# Mutating a nanobody against a Yersinia RidA family protein

Our target is a RidA family protein from Yersinia: MTELVLINSTSGQPPAGHYSHAVCAGGMVYLSGQLPVTAQGVALSQQPFDFQVRQVFANIEGILADCHCNLTSLVQVRVYLCDIALWPQFNVLYAEWLGPHKPARCVVPVPTLHHDLALEIEAVAMLPA

Our starting nanobody, numbered sequentially along its chain, is: QVQLQESGGGLVQPGGSLRLSCAASGLISSINAMSWYRQAPGKERELVATTSTSVGGIQYADSVKGRFTISRDNAKNTVSLQMNSLKPEDTAVYYCNLLEYRRGTYESYWGQGTQVTVSS

In silico complex, binder last:
Amino acid sequence: MTELVLINSTSGQPPAGHYSHAVCAGGMVYLSGQLPVTAQGVALSQQPFDFQVRQVFANIEGILADCHCNLTSLVQVRVYLCDIALWPQFNVLYAEWLGPHKPARCVVPVPTLHHDLALEIEAVAMLPA
Amino acid sequence: QVQLQESGGGLVQPGGSLRLSCAASGLISSINAMSWYRQAPGKERELVATTSTSVGGIQYADSVKGRFTISRDNAKNTVSLQMNSLKPEDTAVYYCNLLEYRRGTYESYWGQGTQVTVSS
Repeated sequence: MTELVLINSTSGQPPAGHYSHAVCAGGMVYLSGQLPVTAQGVALSQQPFDFQVRQVFANIEGILADCHCNLTSLVQVRVYLCDIALWPQFNVLYAEWLGPHKPARCVVPVPTLHHDLALEIEAVAMLPA
Repeated sequence: QVQLQESGGGLVQPGGSLRLSCAASGLISSINAMSWYRQAPGKERELVATTSTSVGGIQYADSVKGRFTISRDNAKNTVSLQMNSLKPEDTAVYYCNLLEYRRGTYESYWGQGTQVTVSS
């Protein structure tokens, strides 16, 4: 029988709504969408795009660590950008972040994100053996 | 704890100039950005200018380009905003902001604000 494990990070803010930071099931980790919101709950609205991106990366790393995973555990990454013109800058930062690891990816433009933030990322990872 | 203290606000006639200053003190490990925001009554706080370690690290709101200049003195952890050709629509409380990466997150600190009033 497959069991769901609901995981919420203890190092930041609790979920702001009816969701968990991650759900583990069947050897996989499903991360909820991460916005550029700091551990103290401050949205980085209007801050430089690269700072917003780095905050999202840090949030993902924190959740992966709570699930005993790391960046090489990532299987799929879905990126939502408020403006597709940001794609080239995002791609440079993303490649720096993941180095040689290349999980499945999509980048999709969206109209407006919560707090007028520039991006949101959801991800799937694989639990180590 | 980082503390920010703004100064330099006041009353000025249209076309005049003011220079705002913000000094950061306390336990600062590194500064990723120092910025000026402003908030007019009944409006949301908006970015005016930022200086940061980001590529292309100085940015201005379109409404102030060519009139305002942000500068930073790293030795004193001070950011200044030179405001020239002031207009009535520049009337607002101006806030200093400092953004610092610590403990896996950006931490944001705000000053208490300084009033700028542009009026005949």

Every structure and binding effect here is a prediction, made by evaluating computer-modelled interfaces rather than by measurement.

## Round 1: p.Val55Pro

We begin in CDR2 with p.Val55Pro, which is predicted to strengthen binding. The starting nanobody cannot be placed reliably on the target, whereas the mutant settles with Pro55 just grazing the target's Asp50.

So faint a contact hardly explains the gain. Proline restricts the backbone, so it may hold CDR2 in a useful shape. This mutant becomes the incumbent, the best design so far, on which we build until another beats it.

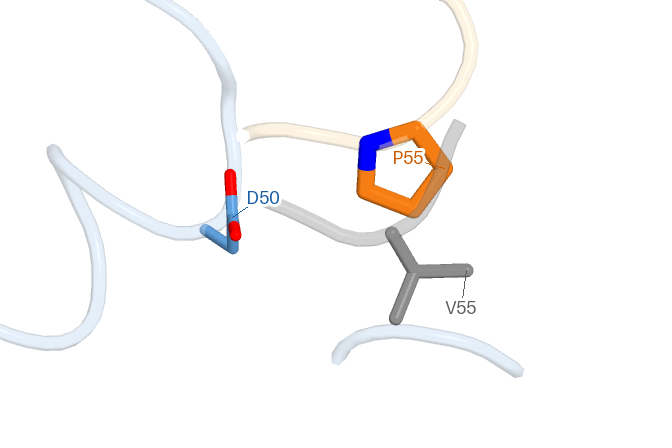
Here is p.Val55Pro beside target Asp50, with the old side chain gray, the new one orange and the target residue blue. Only one of the repeated predictions is pictured each time, with dashes for its possible hydrogen bonds; the discussion ignores those that don't recur across predictions.

## Round 2: p.Leu99Ile

In CDR3, p.Leu99Ile is predicted to weaken binding sharply. The incumbent's Leu99 nestles against target Leu44, Gln47 and Phe51, but with isoleucine no convincing complex emerges.

Both side chains are hydrophobic and equal in size, yet isoleucine branches closer to the backbone. Shape therefore seems to matter on this patch, and we keep leucine.

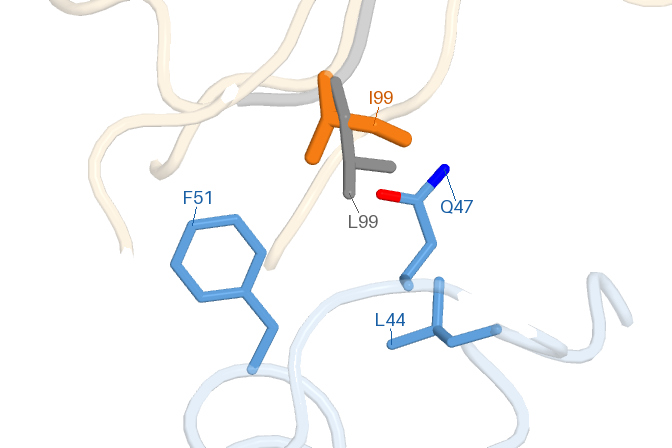
The p.Leu99Ile variant is overlaid on the incumbent's pose, near target Leu44, Gln47 and Phe51.

## Round 3: p.Thr105Asn

Further along CDR3, p.Thr105Asn leaves predicted binding essentially unchanged. The binder's Thr105 rests on target Ala39 and hydrogen-bonds to that residue's backbone and to target Gln55.

Asparagine preserves these interactions, adding packing on the target's Thr38 and a hydrogen bond to its Gln40. Meanwhile, binder Leu99 loses touch with target Leu44. The gains and the loss may cancel, and the mutation is not carried forward.

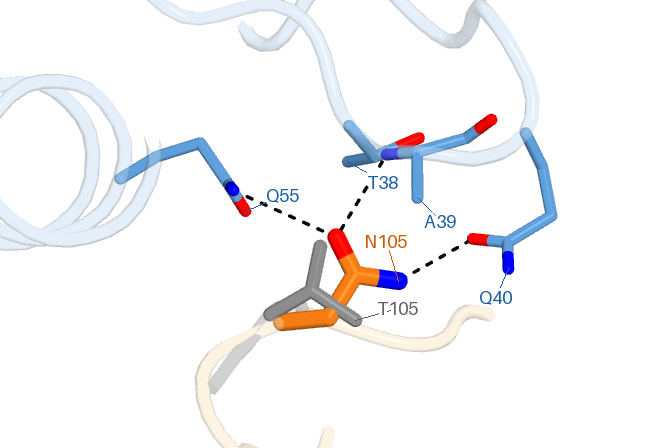
Target Thr38, Ala39, Gln40 and Gln55 are drawn around p.Thr105Asn.

## Round 4: p.Ser54Asp

Back in CDR2, p.Ser54Asp is predicted to weaken binding greatly. Binder Ser54 lies against target Pro48 and Phe51 and hydrogen-bonds to target Asp50. The aspartate variant finds no dependable placement.

Aspartate is larger and would bring a negative charge close to another, so crowding and repulsion are both plausible. Serine stays.

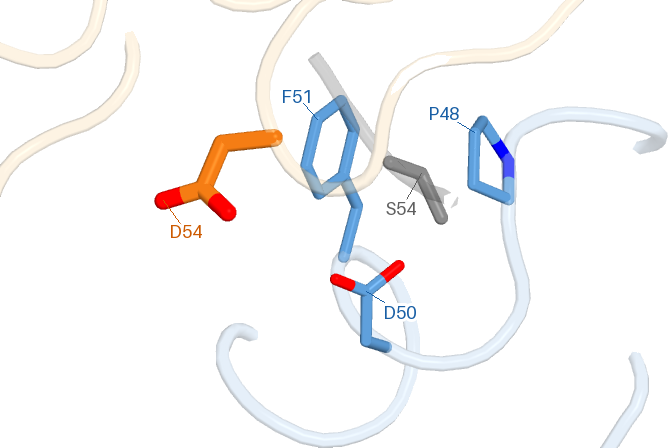
We see p.Ser54Asp superimposed on the incumbent's pose, with target Pro48, Asp50 and Phe51.

## Round 5: p.Tyr106Thr

With p.Tyr106Thr in CDR3, the prediction is much weaker binding. The binder's Tyr106 spans target Leu44, in a loop, and Phe51 and Gln55, on a helix. Its backbone also hydrogen-bonds to that glutamine.

Threonine leaves the binding arrangement uncertain. It still offers a hydroxyl, but probably cannot cover the surface that the aromatic ring does. The incumbent stands.

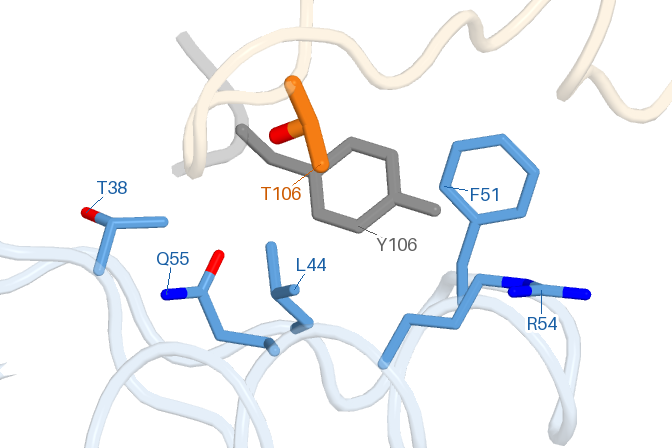
This view shows p.Tyr106Thr among target Thr38, Leu44, Phe51, Arg54 and Gln55.

## Round 6: p.Tyr106Asn

At the same position, p.Tyr106Asn is predicted to weaken binding severely. Where tyrosine lies across target Leu44, Phe51 and Gln55, asparagine yields no trustworthy interface.

A short, polar amide is presumably a poor substitute for a broad ring beside leucine and phenylalanine. We retain tyrosine.

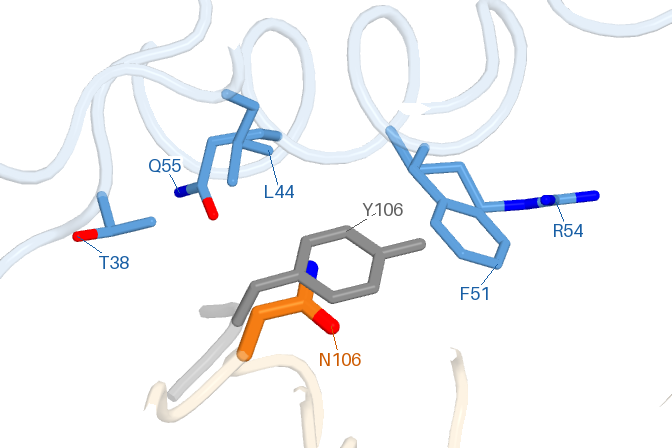
Laid onto the incumbent's pose, p.Tyr106Asn appears with target Thr38, Leu44, Phe51, Arg54 and Gln55.

## Round 7: p.Ser54Phe

Next comes p.Ser54Phe in CDR2, and predicted binding weakens dramatically. Serine's contacts with target Pro48, Asp50 and Phe51 give way to a complex that cannot be modelled with confidence.

You might expect a ring to suit proline and phenylalanine neighbours. But an acidic and an aromatic replacement have now both fared badly, which suggests that space is the shared problem. We discard the mutation.

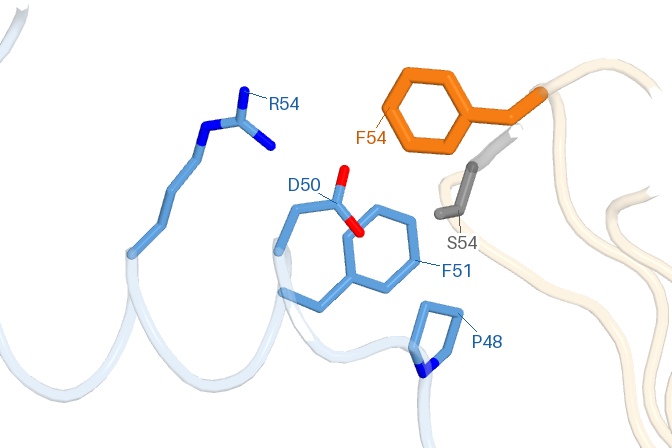
Target Pro48, Asp50, Phe51 and Arg54 accompany p.Ser54Phe, overlaid on the incumbent's pose.

## Round 8: p.Thr105Trp

The CDR3 mutation p.Thr105Trp is predicted to weaken binding by a wide margin. Threonine links the target's Ala39 backbone and Gln55 through hydrogen bonds, while the tryptophan variant has no well-defined seat.

Since asparagine is tolerated here, we can infer that the site accepts compact polar groups and struggles with a bulky indole. Threonine remains.

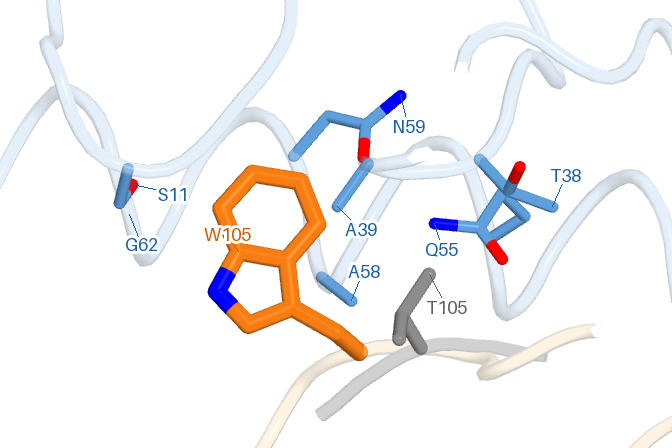
Around p.Thr105Trp, the target residues drawn include Thr38, Ala39, Gln55, Ala58 and Asn59.

## Round 9: p.Arg103Gly

Also in CDR3, p.Arg103Gly is predicted to strengthen binding greatly. Neither arginine nor glycine makes a lasting contact with the target, and the changes appear elsewhere.

Binder Thr50 gains a hydrogen bond to target Gln47, binder Ser52 settles on target Pro48, and binder Glu107 hydrogen-bonds to target Gln40. In exchange, hydrogen bonds vanish from the binder's Tyr37, Ser54 and Thr105 to the target's Gln47, Asp50 and Ala39 backbone, respectively.

Glycine permits backbone angles that other residues resist, so it may let CDR3 turn more comfortably and the interface adjust. This is our new incumbent.

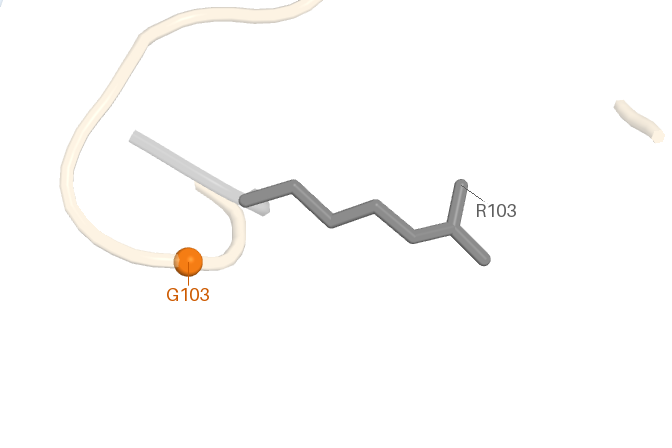
The p.Arg103Gly site is shown with no target residue near enough to draw.

## Round 10: p.Gly104Leu

Next door, p.Gly104Leu is predicted to weaken binding drastically. Binder Gly104 only brushes Ala58 on the target's helix, and with leucine the nanobody's position becomes doubtful.

That light contact explains little. The loop may need glycine's flexibility here, or it may lack room for a side chain. We keep glycine.

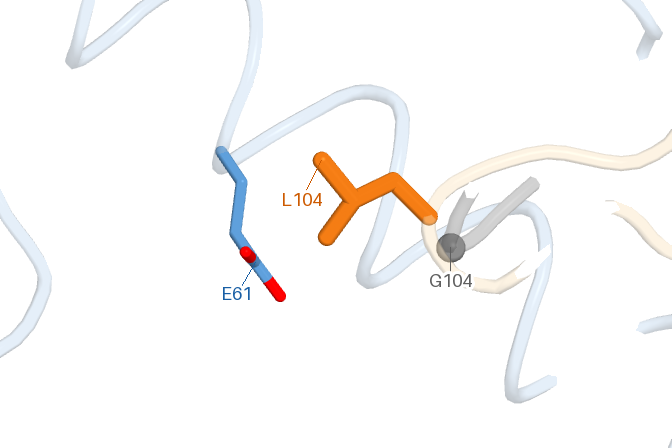
Here p.Gly104Leu is placed on the incumbent's pose, beside target Glu61.

## Round 11: p.Ser54Gln

Returning to CDR2 with p.Ser54Gln, we get far weaker predicted binding. The incumbent's Ser54 now simply leans on target Pro48, and glutamine gives no reliable docking arrangement.

Glutamine is neutral and can form hydrogen bonds, so neither charge nor lost polarity accounts for all the results here. Every replacement is larger than serine, making size the simplest reading. The incumbent is unchanged.

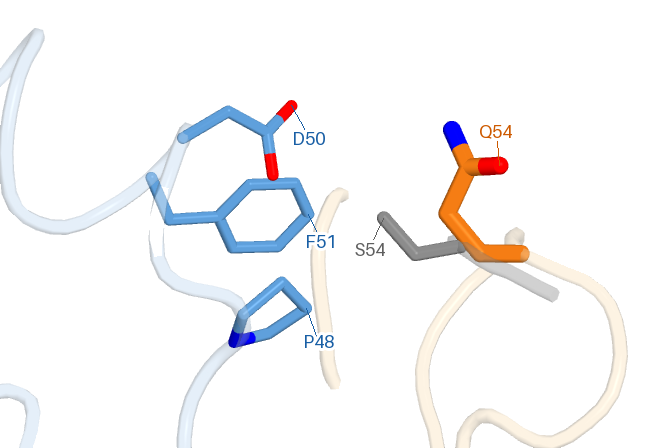
Superimposed on the incumbent's pose, p.Ser54Gln is seen with target Pro48, Asp50 and Phe51.

## Round 12: p.Ser108Ala

Toward the end of CDR3, p.Ser108Ala is predicted to strengthen binding. Serine's side chain hydrogen-bonds to target Thr38 and Gln40, its backbone bonds to that same glutamine, and it touches target Val42.

Alanine gives up the side-chain bonds, keeps the backbone bond and fits against both Gln40 and Val42 of the target. A hydroxyl must shed water to enter an interface, and perhaps serine's bonds do not repay that cost. Alanine joins the incumbent.

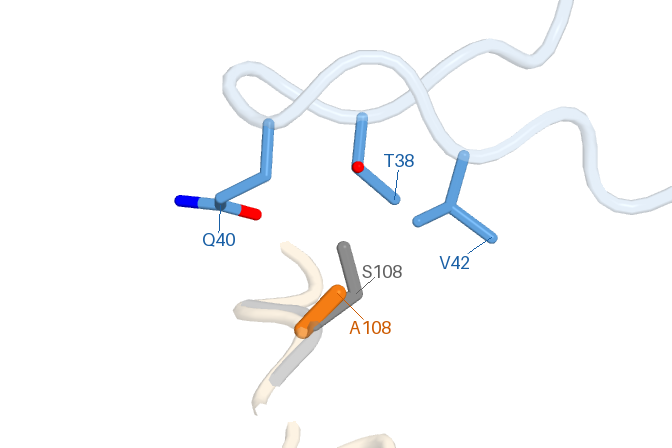
Target Thr38, Gln40 and Val42 frame p.Ser108Ala.

## Round 13: p.Tyr106Val

For p.Tyr106Val in CDR3, binding is predicted to weaken steeply. Like tyrosine, valine contacts target Phe51 and Gln55, and it adds target Arg54, but the backbone hydrogen bond to the glutamine disappears.

Elsewhere, binder Ile31 and Ala33 replace binder Asn32 and Ser52 against target Phe51. Binder Ser35 gains a hydrogen bond to target Gln47, while binder Ser54 leaves target Pro48. Hydrophobicity alone apparently cannot reproduce the ring's fit, so tyrosine stays.

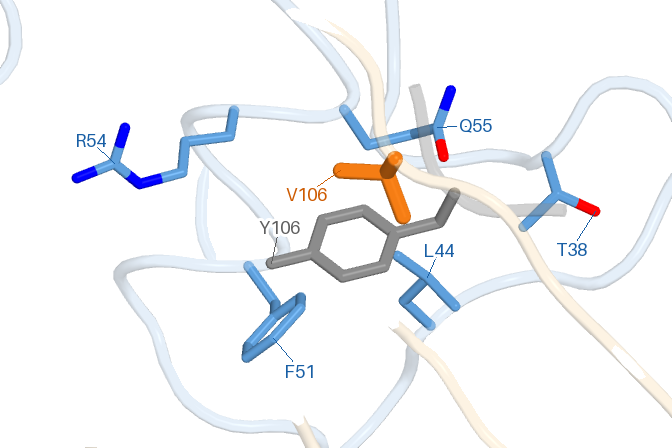
We see p.Tyr106Val alongside target Thr38, Leu44, Phe51, Arg54 and Gln55.

## Round 14: p.Asn32Tyr

Over in CDR1, p.Asn32Tyr is predicted to weaken binding substantially. Binder Asn32 sits against target Phe51, whereas the tyrosine variant has no credible bound position.

Aromatic rings can pair well, but the binder's Ser52 and Tyr106 already touch this phenylalanine, and another ring may crowd them. We hold on to asparagine.

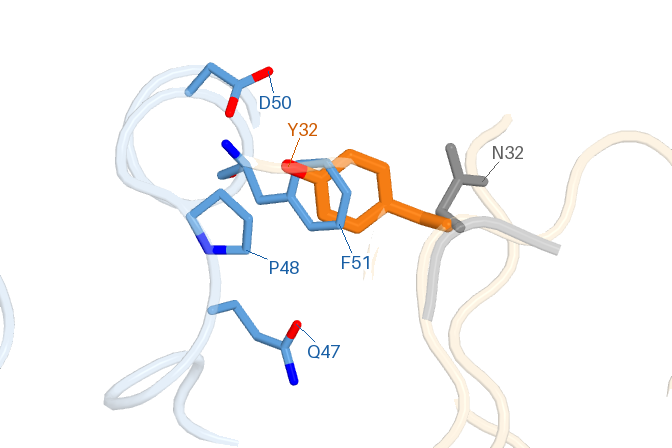
The p.Asn32Tyr variant is laid over the incumbent's pose, with target Gln47, Pro48, Asp50 and Phe51.

## Round 15: p.Thr50Asn

At the start of CDR2, p.Thr50Asn brings a large predicted weakening of binding. Threonine hydrogen-bonds to target Gln47. Asparagine does so too, and adds a bond to the backbone of target Gln46.

The contacts do not explain this result, though threonine's branched shape might fit better. An extra hydrogen bond is no guarantee of improvement, and we set the mutation aside.

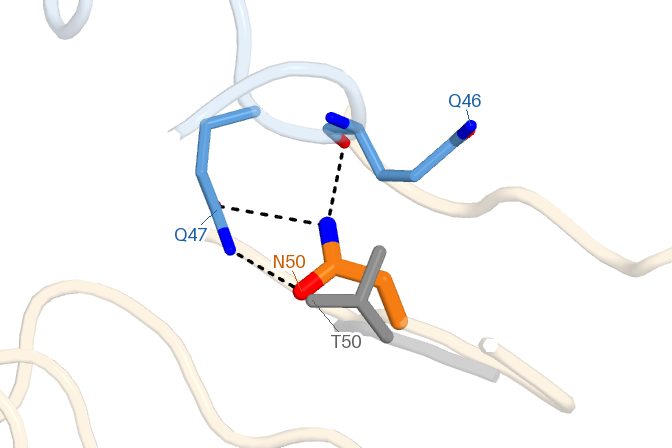
This close-up shows p.Thr50Asn with target Gln46 and Gln47.

## Round 16: p.Ala108Gln

In CDR3, p.Ala108Gln is predicted to weaken binding heavily. Alanine sits by target Gln40 and Val42. Glutamine instead lies against target Leu44 and Gln47, hydrogen-bonding to the latter, and the nanobody shifts.

Binder Asn97 and Thr105 gain hydrogen bonds to the target's Gln47 and Ala39 backbone, respectively, and binder Leu99 meets target Phe51. However, the binder's Leu47, Thr50 and Ser52 lose their respective contacts with target Gln46, Gln47 and Pro48. The longer side chain probably cannot fit where alanine does, so we keep alanine.

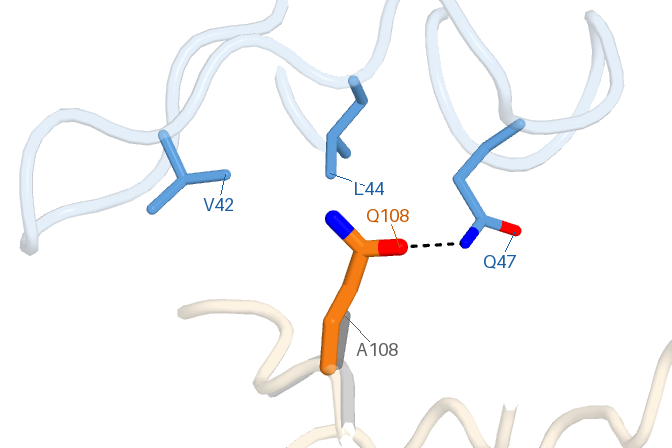
With the incumbent laid onto the variant's pose, p.Ala108Gln appears beside target Val42, Leu44 and Gln47.

## Round 17: p.Tyr106Ile

Now take p.Tyr106Ile in CDR3, which is predicted to weaken binding greatly. Tyrosine engages target Phe51 and Gln55, but isoleucine lands on target Ile84, Trp87, Val107 and Pro109, with the nanobody docked differently.

Polar and aliphatic replacements alike have fared poorly, suggesting that tyrosine's broad ring helps anchor the incumbent's arrangement. We leave it in place.

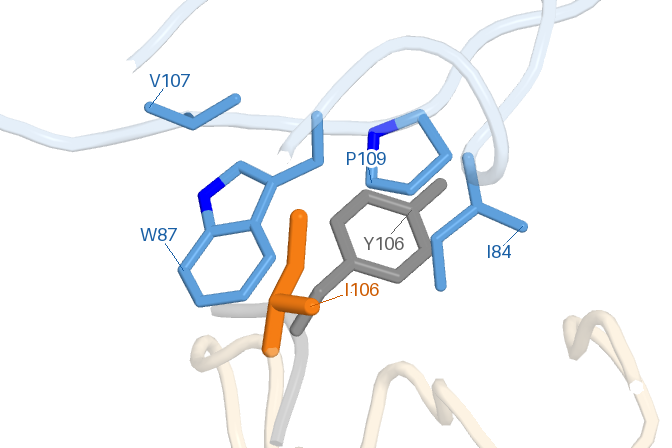
Target Ile84, Trp87, Val107 and Pro109 surround p.Tyr106Ile, with the incumbent overlaid on the variant's pose.

## The best design: p.Val55Pro/p.Arg103Gly/p.Ser108Ala

Together, these mutations are predicted to strengthen binding greatly over the start, although confidence in the modelled interface is only moderate.

The final sequence is: QVQLQESGGGLVQPGGSLRLSCAASGLISSINAMSWYRQAPGKERELVATTSTSPGGIQYADSVKGRFTISRDNAKNTVSLQMNSLKPEDTAVYYCNLLEYRGGTYEAYWGQGTQVTVSS

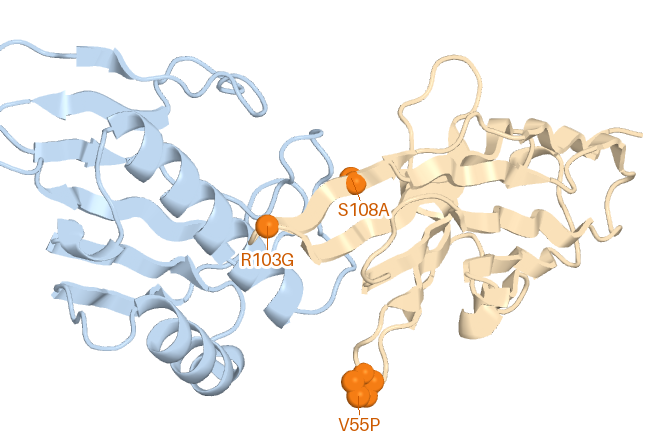
The whole final complex shows the target in pale blue and the binder in pale orange, with side chains that differ from the start as orange spheres.

## What this target wants from a binder

Along the target's helix, the predictions favor the binder's aromatic Tyr106 against Phe51 and Gln55, with a compact polar residue at binder position 105 bonding to that glutamine. Binder Asn32 and Ser52 also meet target Phe51, and binder Tyr101 lies against target Arg54.

On the target's loop, they favor binder Leu99 against Leu44 and Gln47, and binder Thr50 bonding to the latter. Small side chains do best at binder position 54, beside target Pro48, and at 108, where alanine meets target Gln40 and Val42. The binder's Leu47, Glu107 and Trp110 complete this edge, though like its Ser52 and Tyr101 they remain untested.

Within the binder's own loops, the predictions favor Pro55, Gly103 and Gly104, probably for their effects on backbone shape. They argue against bulk at binder positions 32, 54, 104, 105 and 108, against removing the ring at 106, and against assuming that a similar side chain at 50 or 99 is a safe exchange.